Design review of a minibinder against bacterial deoxyribodipyrimidine photo-lyase

The target is a bacterial deoxyribodipyrimidine photo-lyase, an enzyme that uses light to repair UV-damaged DNA. The sequence used may be a single domain.

Target sequence: MFLQFRKNLYLSLGILSIRTCLEELFRTHERSLLRSQSGPYVFFSELMWREFYRHIWVFFPQLASGEPFREDGNQIPWRNSPADLRAWQEGRTGIPIIDAAMRCFNQTGFMHNRLRMIVASFLTKNLLLDWRLGEEYFLHNLIDADVFSNNGGWQWSASVGVDPQPYFRVFNPITQSERYDEQGSFIRQFVPELKLVDKKLIHTPKLTALEIKKLGYCPPLCDLNFSRKRALESYAQAFRK

Starting 66-residue minibinder: MQEQLEALAAEGWREFLAGAAEYEKLLLAAGGNEEKIRIFNDFFDWELDLEDKYEDKFVAIEEANQ

Backbone model:
């Protein structure tokens, strides 16, 4: 038992200097291309860097206490909506690809990396719910949970991590659904109430309220345009200096 | 060629573990966060050098077996 979860032994500490050091090192040692593409090299490299990040987490346990790596992340005005959180968890958001991904996850304990990014962006940007709630849910339900990768991925999606995506980049779940699940086969498999919906309609919440009710599906939790605008305004206010 | 590359990966992993254990000793003895950060910067730089060293070895084997 070489890695132990020691949340109670570690206290919140200043971590901003580590982020600055890592960002500077990556900038000066840019590794955008690997010279060897062999499986054994890639595996060795990935395993080595994964262990490095595990050491960081052990010695800076404030990451486990739920503090964002970026201090400004504490100023994001997260919504408090247990109902919206449950809808996301249970796959009842009215956004078919989100619901298919979350239902698949709940049944199998597995989620493809692309889908993880899509559902995390929806929770933290469109619903403006705290990324820690999503991290906790994933940690308890993933078959292959890795505390460090899960924490890093959620902070990246919320734009508060060591190497975060820019906060003005909000994933459009409909565009992602059309690209990833073009024929709607994944959605039909995990959201059976949409099984007979044509591929032209299955990715988008353009069904009328009556059509949605007749199918036994749920209306969208949010308007994607409005929720994106809300996220940008909330993040801009939090990161203003 | 695959067997050679797998053996090289195992060698690199063993070398990494030995070096990481030395950095862990330094981190456990560190008196504060500023010292730990310096140790992690040294650890990061050492790891980059190790990765570059082994990538050269992987490329050499791959080129010899083209």
């Amino acid at each position: 038992m070489f890695l132990q979860f020691r949340k109670n032994l570690y206290l919140s500490l200043g971590i901003l200097s580590i982020r600055t050091c890592l960002e500077e090192l990556f900038r000066t040692h840019e590794r955008s291309l690997l010279r060897s593409q062999s499986g054994p090299y890639v595996f060795f490299s990935e395993l080595m860097w994964r262990e490095f990040y595990r050491h960081i987490w052990v010695f800076f346990p404030q990451l486990a206490s739920g503090e964002p790596f970026r201090e400004d992340g504490n100023q994001i005005p997260w919504r408090n909506s247990p109902a919206d959180l449950r809808a996301w968890q249970e796959g009842r958001t009215g956004i078919p690809i989100i619901d298919a991904a979350m239902r698949c996850f709940n049944q199998t304990g597995f989620m493809h990396n692309r889908l993880r990014m899509i559902v995390a962006s929806f929770l933290t940007k469109n619903l403006l719910l705290d990324w820690r709630l999503g991290e906790e849910y994933f940690l308890h339900n993933l078959i292959d949970a890795d505390v460090f990768s899960n924490n890093g991925g959620w902070q990246w999606s919320a734009s508060v991590g060591v190497d975060p995506q820019p906060y003005f980049r909000v994933f459009n779940p409909i565009t992602q659904s059309e690209r990833y699940d073009e024929q709607g086969s994944f959605i039909r498999q995990f959201v059976p109430e949409l099984k007979l919906v044509d591929k032209k309609l299955i990715h988008t919440p353009k069904l009328t309220a009556l059509e949605i009710k007749k199918l036994g599906y749920c209306p969208p939790l949010c308007d994607l345009n409005f929720s994106r605008k809300r996220a940008l305004e909330s993040y801009a206010q939090a990161f203003r200096k | 060629m695959q067997e050679q590359l797998e053996a090289l990966a195992a060698e690199g992993w063993r070398e990494f573990l030995a070096g990481a254990a030395e950095y862990e000793k330094l981190l456990l003895a560190a008196g504060g966060n500023e010292e730990k950060i310096r140790i992690f910067n040294d650890f990061f730089d050492w790891e980059l050098d190790l990765e570059d060293k082994y990538e050269d070895k992987f490329v050499a084997i791959e080129e010899a077996n083209q």

The site is largely helical. Target Met48, Trp49, Phe52, Phe59 and Phe60 form a hydrophobic surface, while Arg35, Ser36 and Ser38 lie in a polar loop. The binder meets it mainly through helix 2, supported by helix 1. All structures and binding effects described here are computed, not measured.

1. Mutating binder lysine 36 to leucine is expected to hurt binding. In the starting design, this helix 2 lysine lies against target Phe59 and Phe60. Leucine might seem suited to those rings, but the candidate cannot be placed reliably, so the cause is unclear.

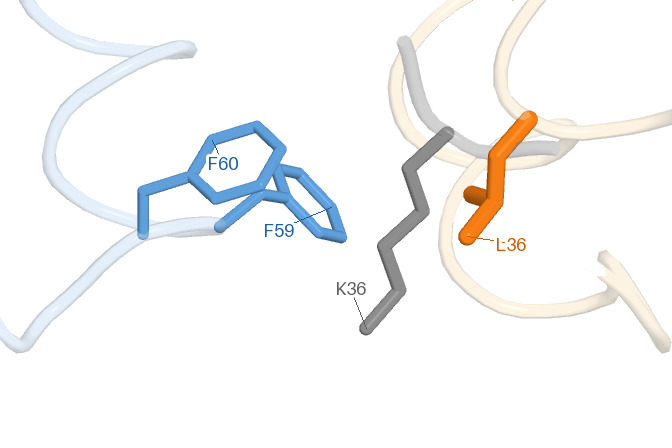
Lysine 36 to leucine near target Phe59 and Phe60, with the old side chain gray, the new one orange and target residues blue. Each close-up shows one of several predicted models, with close polar atoms joined by dashes; the description keeps to bonds found in a majority of the models.

2. With binder leucine 48 to asparagine, on helix 2, predicted binding is stronger. Both side chains touch target Trp49, but the amide adds a hydrogen bond to target Tyr180. The binder also shifts, bringing its Arg38 against target Tyr167 and its Phe44 against target Met117 and Phe171. Either the bond or the new packing could explain the gain. This becomes the best design so far and the basis for further mutation.

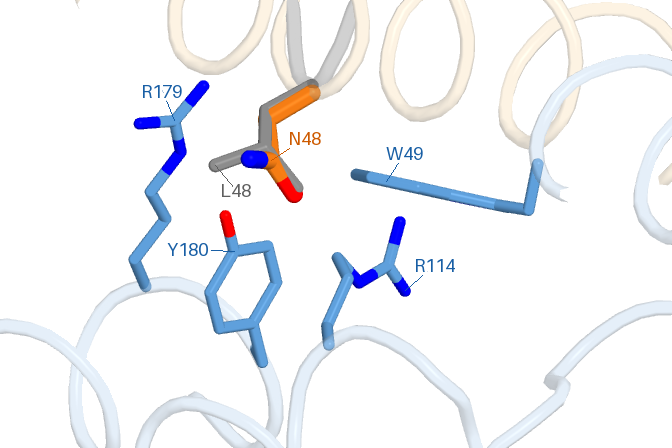
Leucine 48 to asparagine, with target Trp49, Arg114, Arg179 and Tyr180.

3. Computed binding drops sharply on changing binder glutamate 51 to proline. The glutamate hydrogen-bonds to target Tyr41, Ser45, Trp49 and His112 and forms a salt bridge with Arg114. Proline cannot supply that network and may distort helix 2, which could be why no dependable pose emerges.

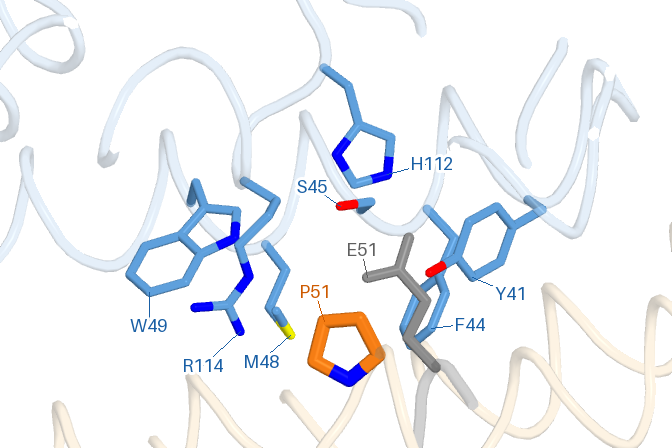
Glutamate 51 to proline, with target Tyr41, Ser45, Trp49, His112 and Arg114.

4. Changing binder phenylalanine 40 to tryptophan weakens predicted binding. From helix 2, the phenylalanine nestles among target Phe52, His55, Ile56, Phe59, Phe60 and Trp156. Tryptophan keeps all but Phe59, while contacts elsewhere, including those to target Tyr167 and Phe171, disappear. The larger ring may keep the helix from seating fully.

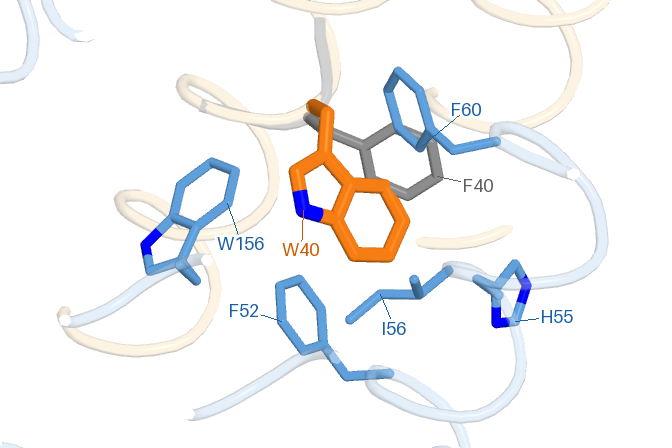
Phenylalanine 40 to tryptophan, with target Phe52, His55, Ile56, Phe60 and Trp156.

5. Trimming binder glutamate 47 to alanine leaves computed binding about the same. This helix 2 glutamate touches target Met48, Trp49 and Phe52 and hydrogen-bonds to the Trp49 backbone. Alanine keeps only the Trp49 packing, but new contacts from binder Trp13 and Phe16 may compensate. The mutation is not carried forward.

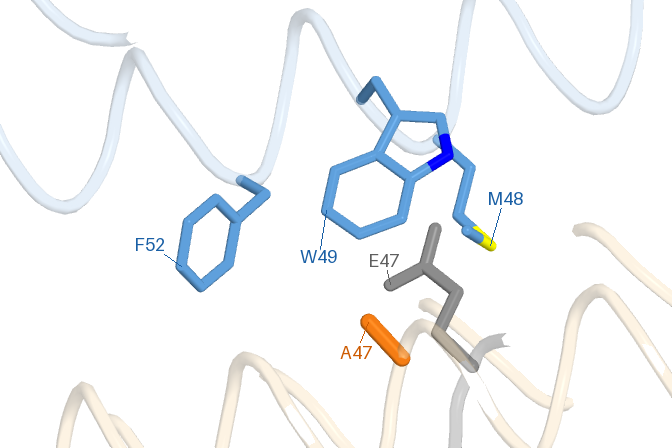
Glutamate 47 to alanine, with target Met48, Trp49 and Phe52.

6. Binder leucine 27 to methionine is expected to hurt binding badly. Leucine reaches from helix 1 to target Phe59, whereas the methionine candidate has no trustworthy placement. A branched, less flexible side chain may hold this contact better.

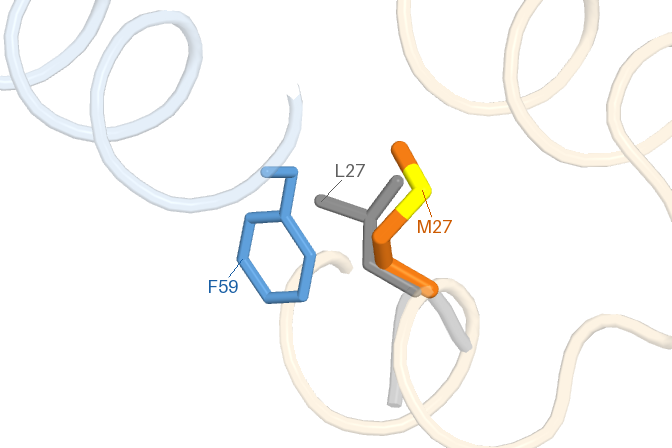
Leucine 27 to methionine, beside target Phe59.

7. Predicted binding is weaker with binder glutamine 2 to valine. At the start of helix 1, glutamine only grazes target Pro40, and valine has no lasting partner. Farther away, contacts to target Tyr167, Met117 and Phe171 give way to others, including a like-charge approach of binder Asp45 to target Asp163. That rearrangement may be the cost, though local contacts do not explain it.

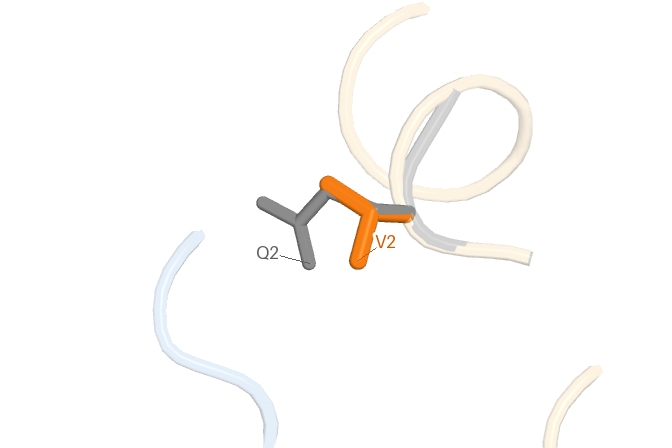
Glutamine 2 to valine, with no target residue close enough to draw.

8. Mutating binder arginine 38 to glutamate sends computed binding far down. The helix 2 arginine rests on target Tyr167, and after the charge reversal the binder's position is uncertain. An aromatic face generally favors a cation over a carboxylate, which may account for the loss.

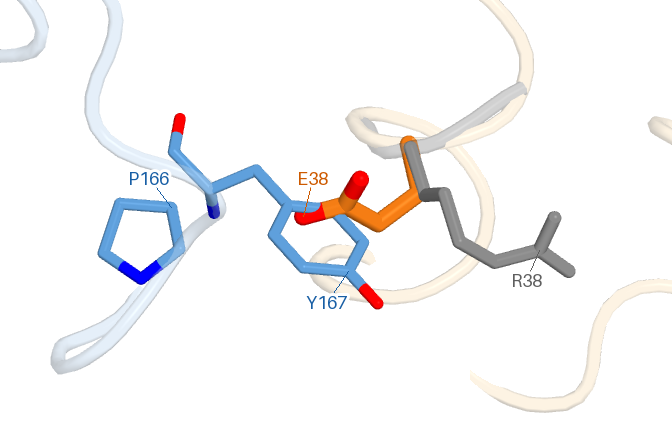
Arginine 38 to glutamate, with target Pro166 and Tyr167.

9. For binder phenylalanine 40 to valine, predicted binding is much weaker. No convincing pose is found, and valine is probably too small to span the target's aromatic cluster. Given the tryptophan result, the position appears to select for size and shape.

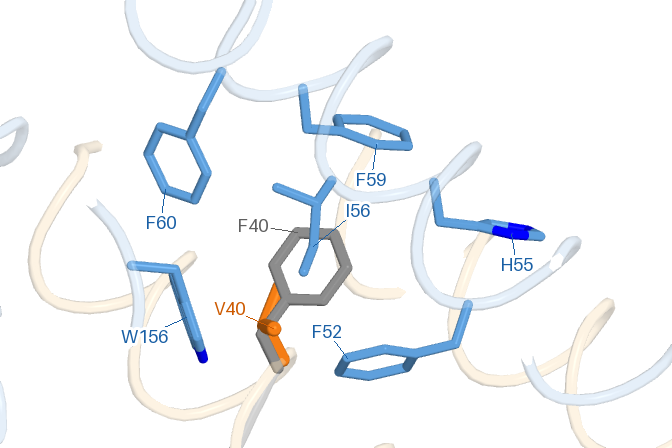
Phenylalanine 40 to valine, with target Phe52, His55, Ile56, Phe59, Phe60 and Trp156.

10. Changing binder asparagine 41 to glutamate is expected to hurt binding greatly. The asparagine, on helix 2, lies against target Arg169, so an acid might seem complementary. Yet the candidate cannot be docked with confidence, and the contacts offer no clear reason.

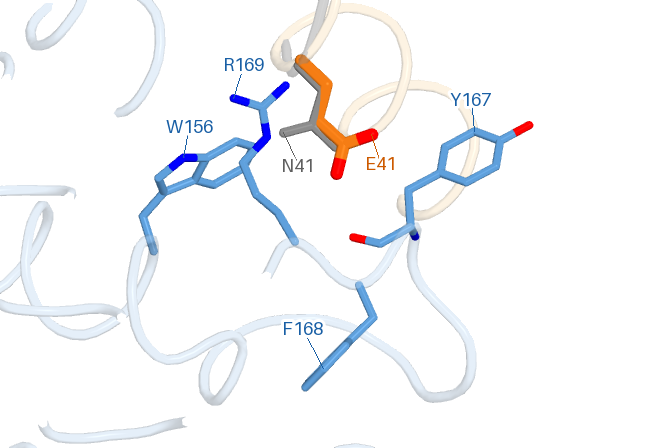
Asparagine 41 to glutamate, with target Trp156, Tyr167, Phe168 and Arg169.

11. Computed binding goes down with binder arginine 38 to methionine. Methionine does not keep arginine's contact with target Tyr167. Binder Phe44 also leaves target Phe171, and binder Asp52 loses its salt bridge to target Arg179. Together with the glutamate result, this suggests that the positive guanidinium group matters beyond side-chain length.

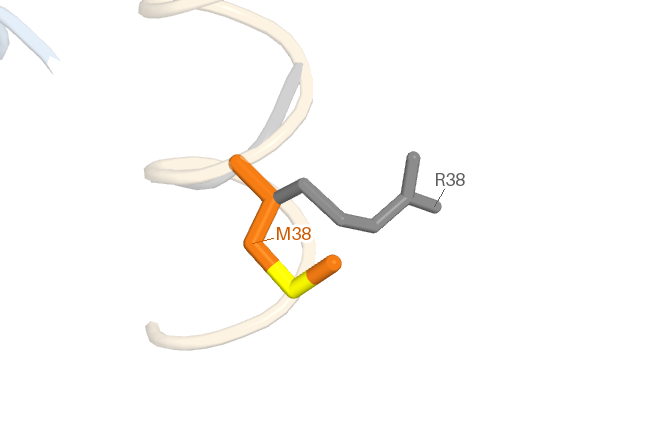
Arginine 38 to methionine, with no target residue near enough to show.

12. Binder glutamate 51 to tyrosine makes predicted binding far weaker. The pose is again unreliable. Tyrosine is bulky and cannot replace the salt bridge to target Arg114. Since it fits a helix better than proline does, loss of the carboxylate network is a plausible shared cause.

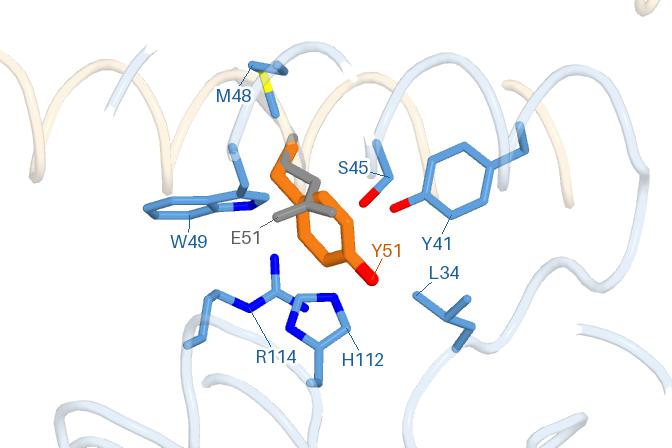
Glutamate 51 to tyrosine, with target Tyr41, Ser45, Trp49, His112 and Arg114.

13. Lengthening binder asparagine 33 to glutamine lowers computed binding. Both amides touch target Phe60 from the start of helix 2, but other binder residues lose contact with target Val162, Tyr167 and Met117. The extra methylene may nudge the helix out of place.

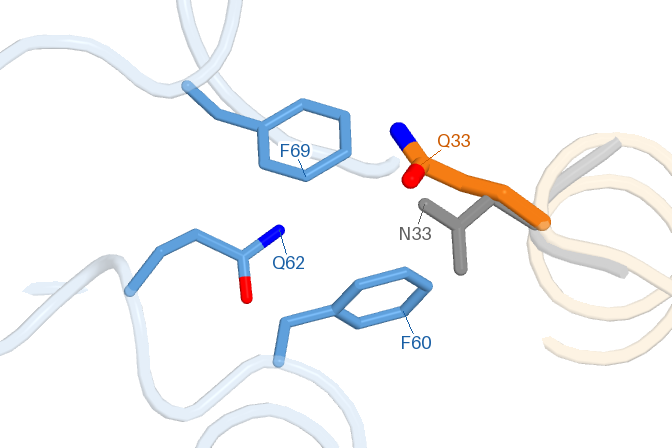
Asparagine 33 to glutamine, with target Phe60, Gln62 and Phe69.

14. With binder phenylalanine 43 to tryptophan, predicted binding is much stronger. Either ring on helix 2 meets target Phe52 and His55, and the broader indole may cover them better. Binder Glu34 gains a salt bridge to target Arg70, and binder Lys36 and Asn41 reach target Phe59 and Tyr167 respectively. Binder Glu55 loses a hydrogen bond to the backbone of target Arg35. This candidate, retaining Asn48, becomes the best design so far.

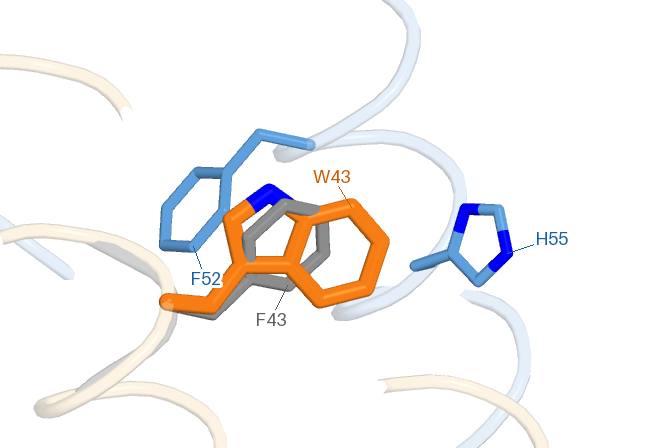
Phenylalanine 43 to tryptophan, with target Phe52 and His55.

15. Computed binding falls steeply with binder glutamate 6 to valine. Glutamate only brushes target Pro40, whereas valine meets target Arg19, and its helix 1 neighbors pick up target Ile18, Leu22 and Phe26. Meanwhile, helix 2 loses contacts with target Arg70, Tyr167 and Trp156. The added hydrophobic surface may favor a different, poorer arrangement.

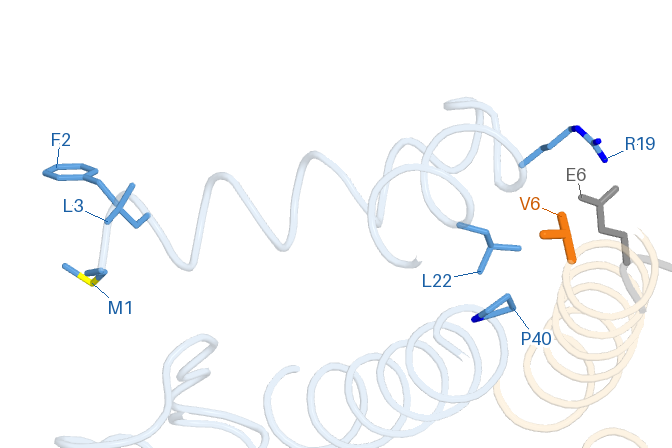
Glutamate 6 to valine, with target residues including Arg19, Leu22 and Pro40.

16. Mutating binder asparagine 41 to arginine is expected to hurt binding severely. In the best design so far, asparagine touches target Trp156 and Tyr167 and hydrogen-bonds to Arg169. Arginine instead meets target Asp163 as the binder shifts, breaking the contacts of binder Glu34 with target Arg70 and binder Arg38 with target Tyr167. Longer residues of either charge fare poorly, suggesting a preference for a compact, neutral amide.

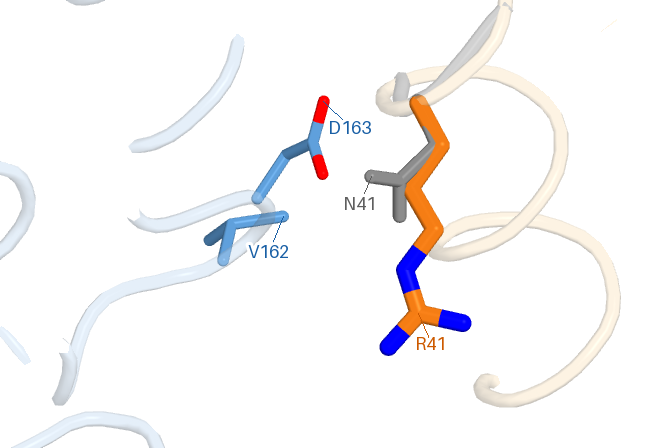
Asparagine 41 to arginine, with target Val162 and Asp163.

The best design overall is candidate 14, combining leucine 48 to asparagine with phenylalanine 43 to tryptophan. Its predicted binding is far stronger than the starting design's, and its interface is modelled with moderate confidence.

Final sequence: MQEQLEALAAEGWREFLAGAAEYEKLLLAAGGNEEKIRIFNDWFDWENDLEDKYEDKFVAIEEANQ

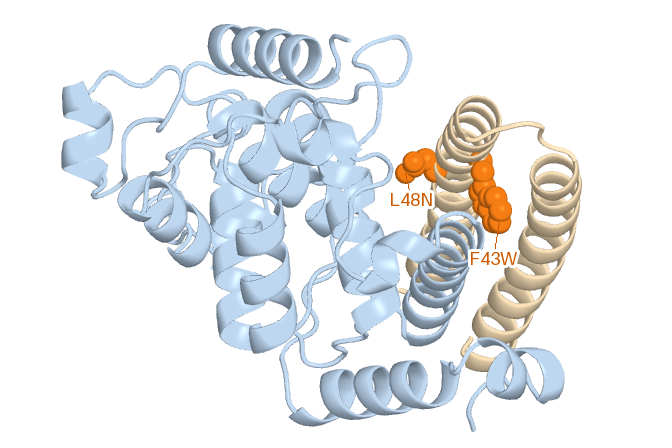
The final complex, with the target pale blue, the binder pale orange and side chains that differ from the start as orange spheres.

The predictions favor an aromatic center on binder helix 2. Phenylalanine suits position 40 better than the larger or smaller residue tried, and tryptophan is preferred at 43, against target Phe52 and His55. Binder Phe44 also packs extensively but is untested. Around this center, the favored binder residues are polar: Arg38 on target Tyr167, Asn41 beside target Arg169, and Glu51 bonded to target Tyr41, Ser45, Trp49 and Arg114. Asparagine is preferred to leucine at 48, although in the final model the hydrogen bond to target Tyr180 comes from binder Asp52.

Binder position 47 tolerates alanine, while the predictions favor keeping Leu27, Asn33 and Lys36 near target Phe59 and Phe60. They argue against removing the charge at 38 or 51, placing a long charged residue at 41, or introducing valine at 2 or 6, even though those two positions scarcely meet the target.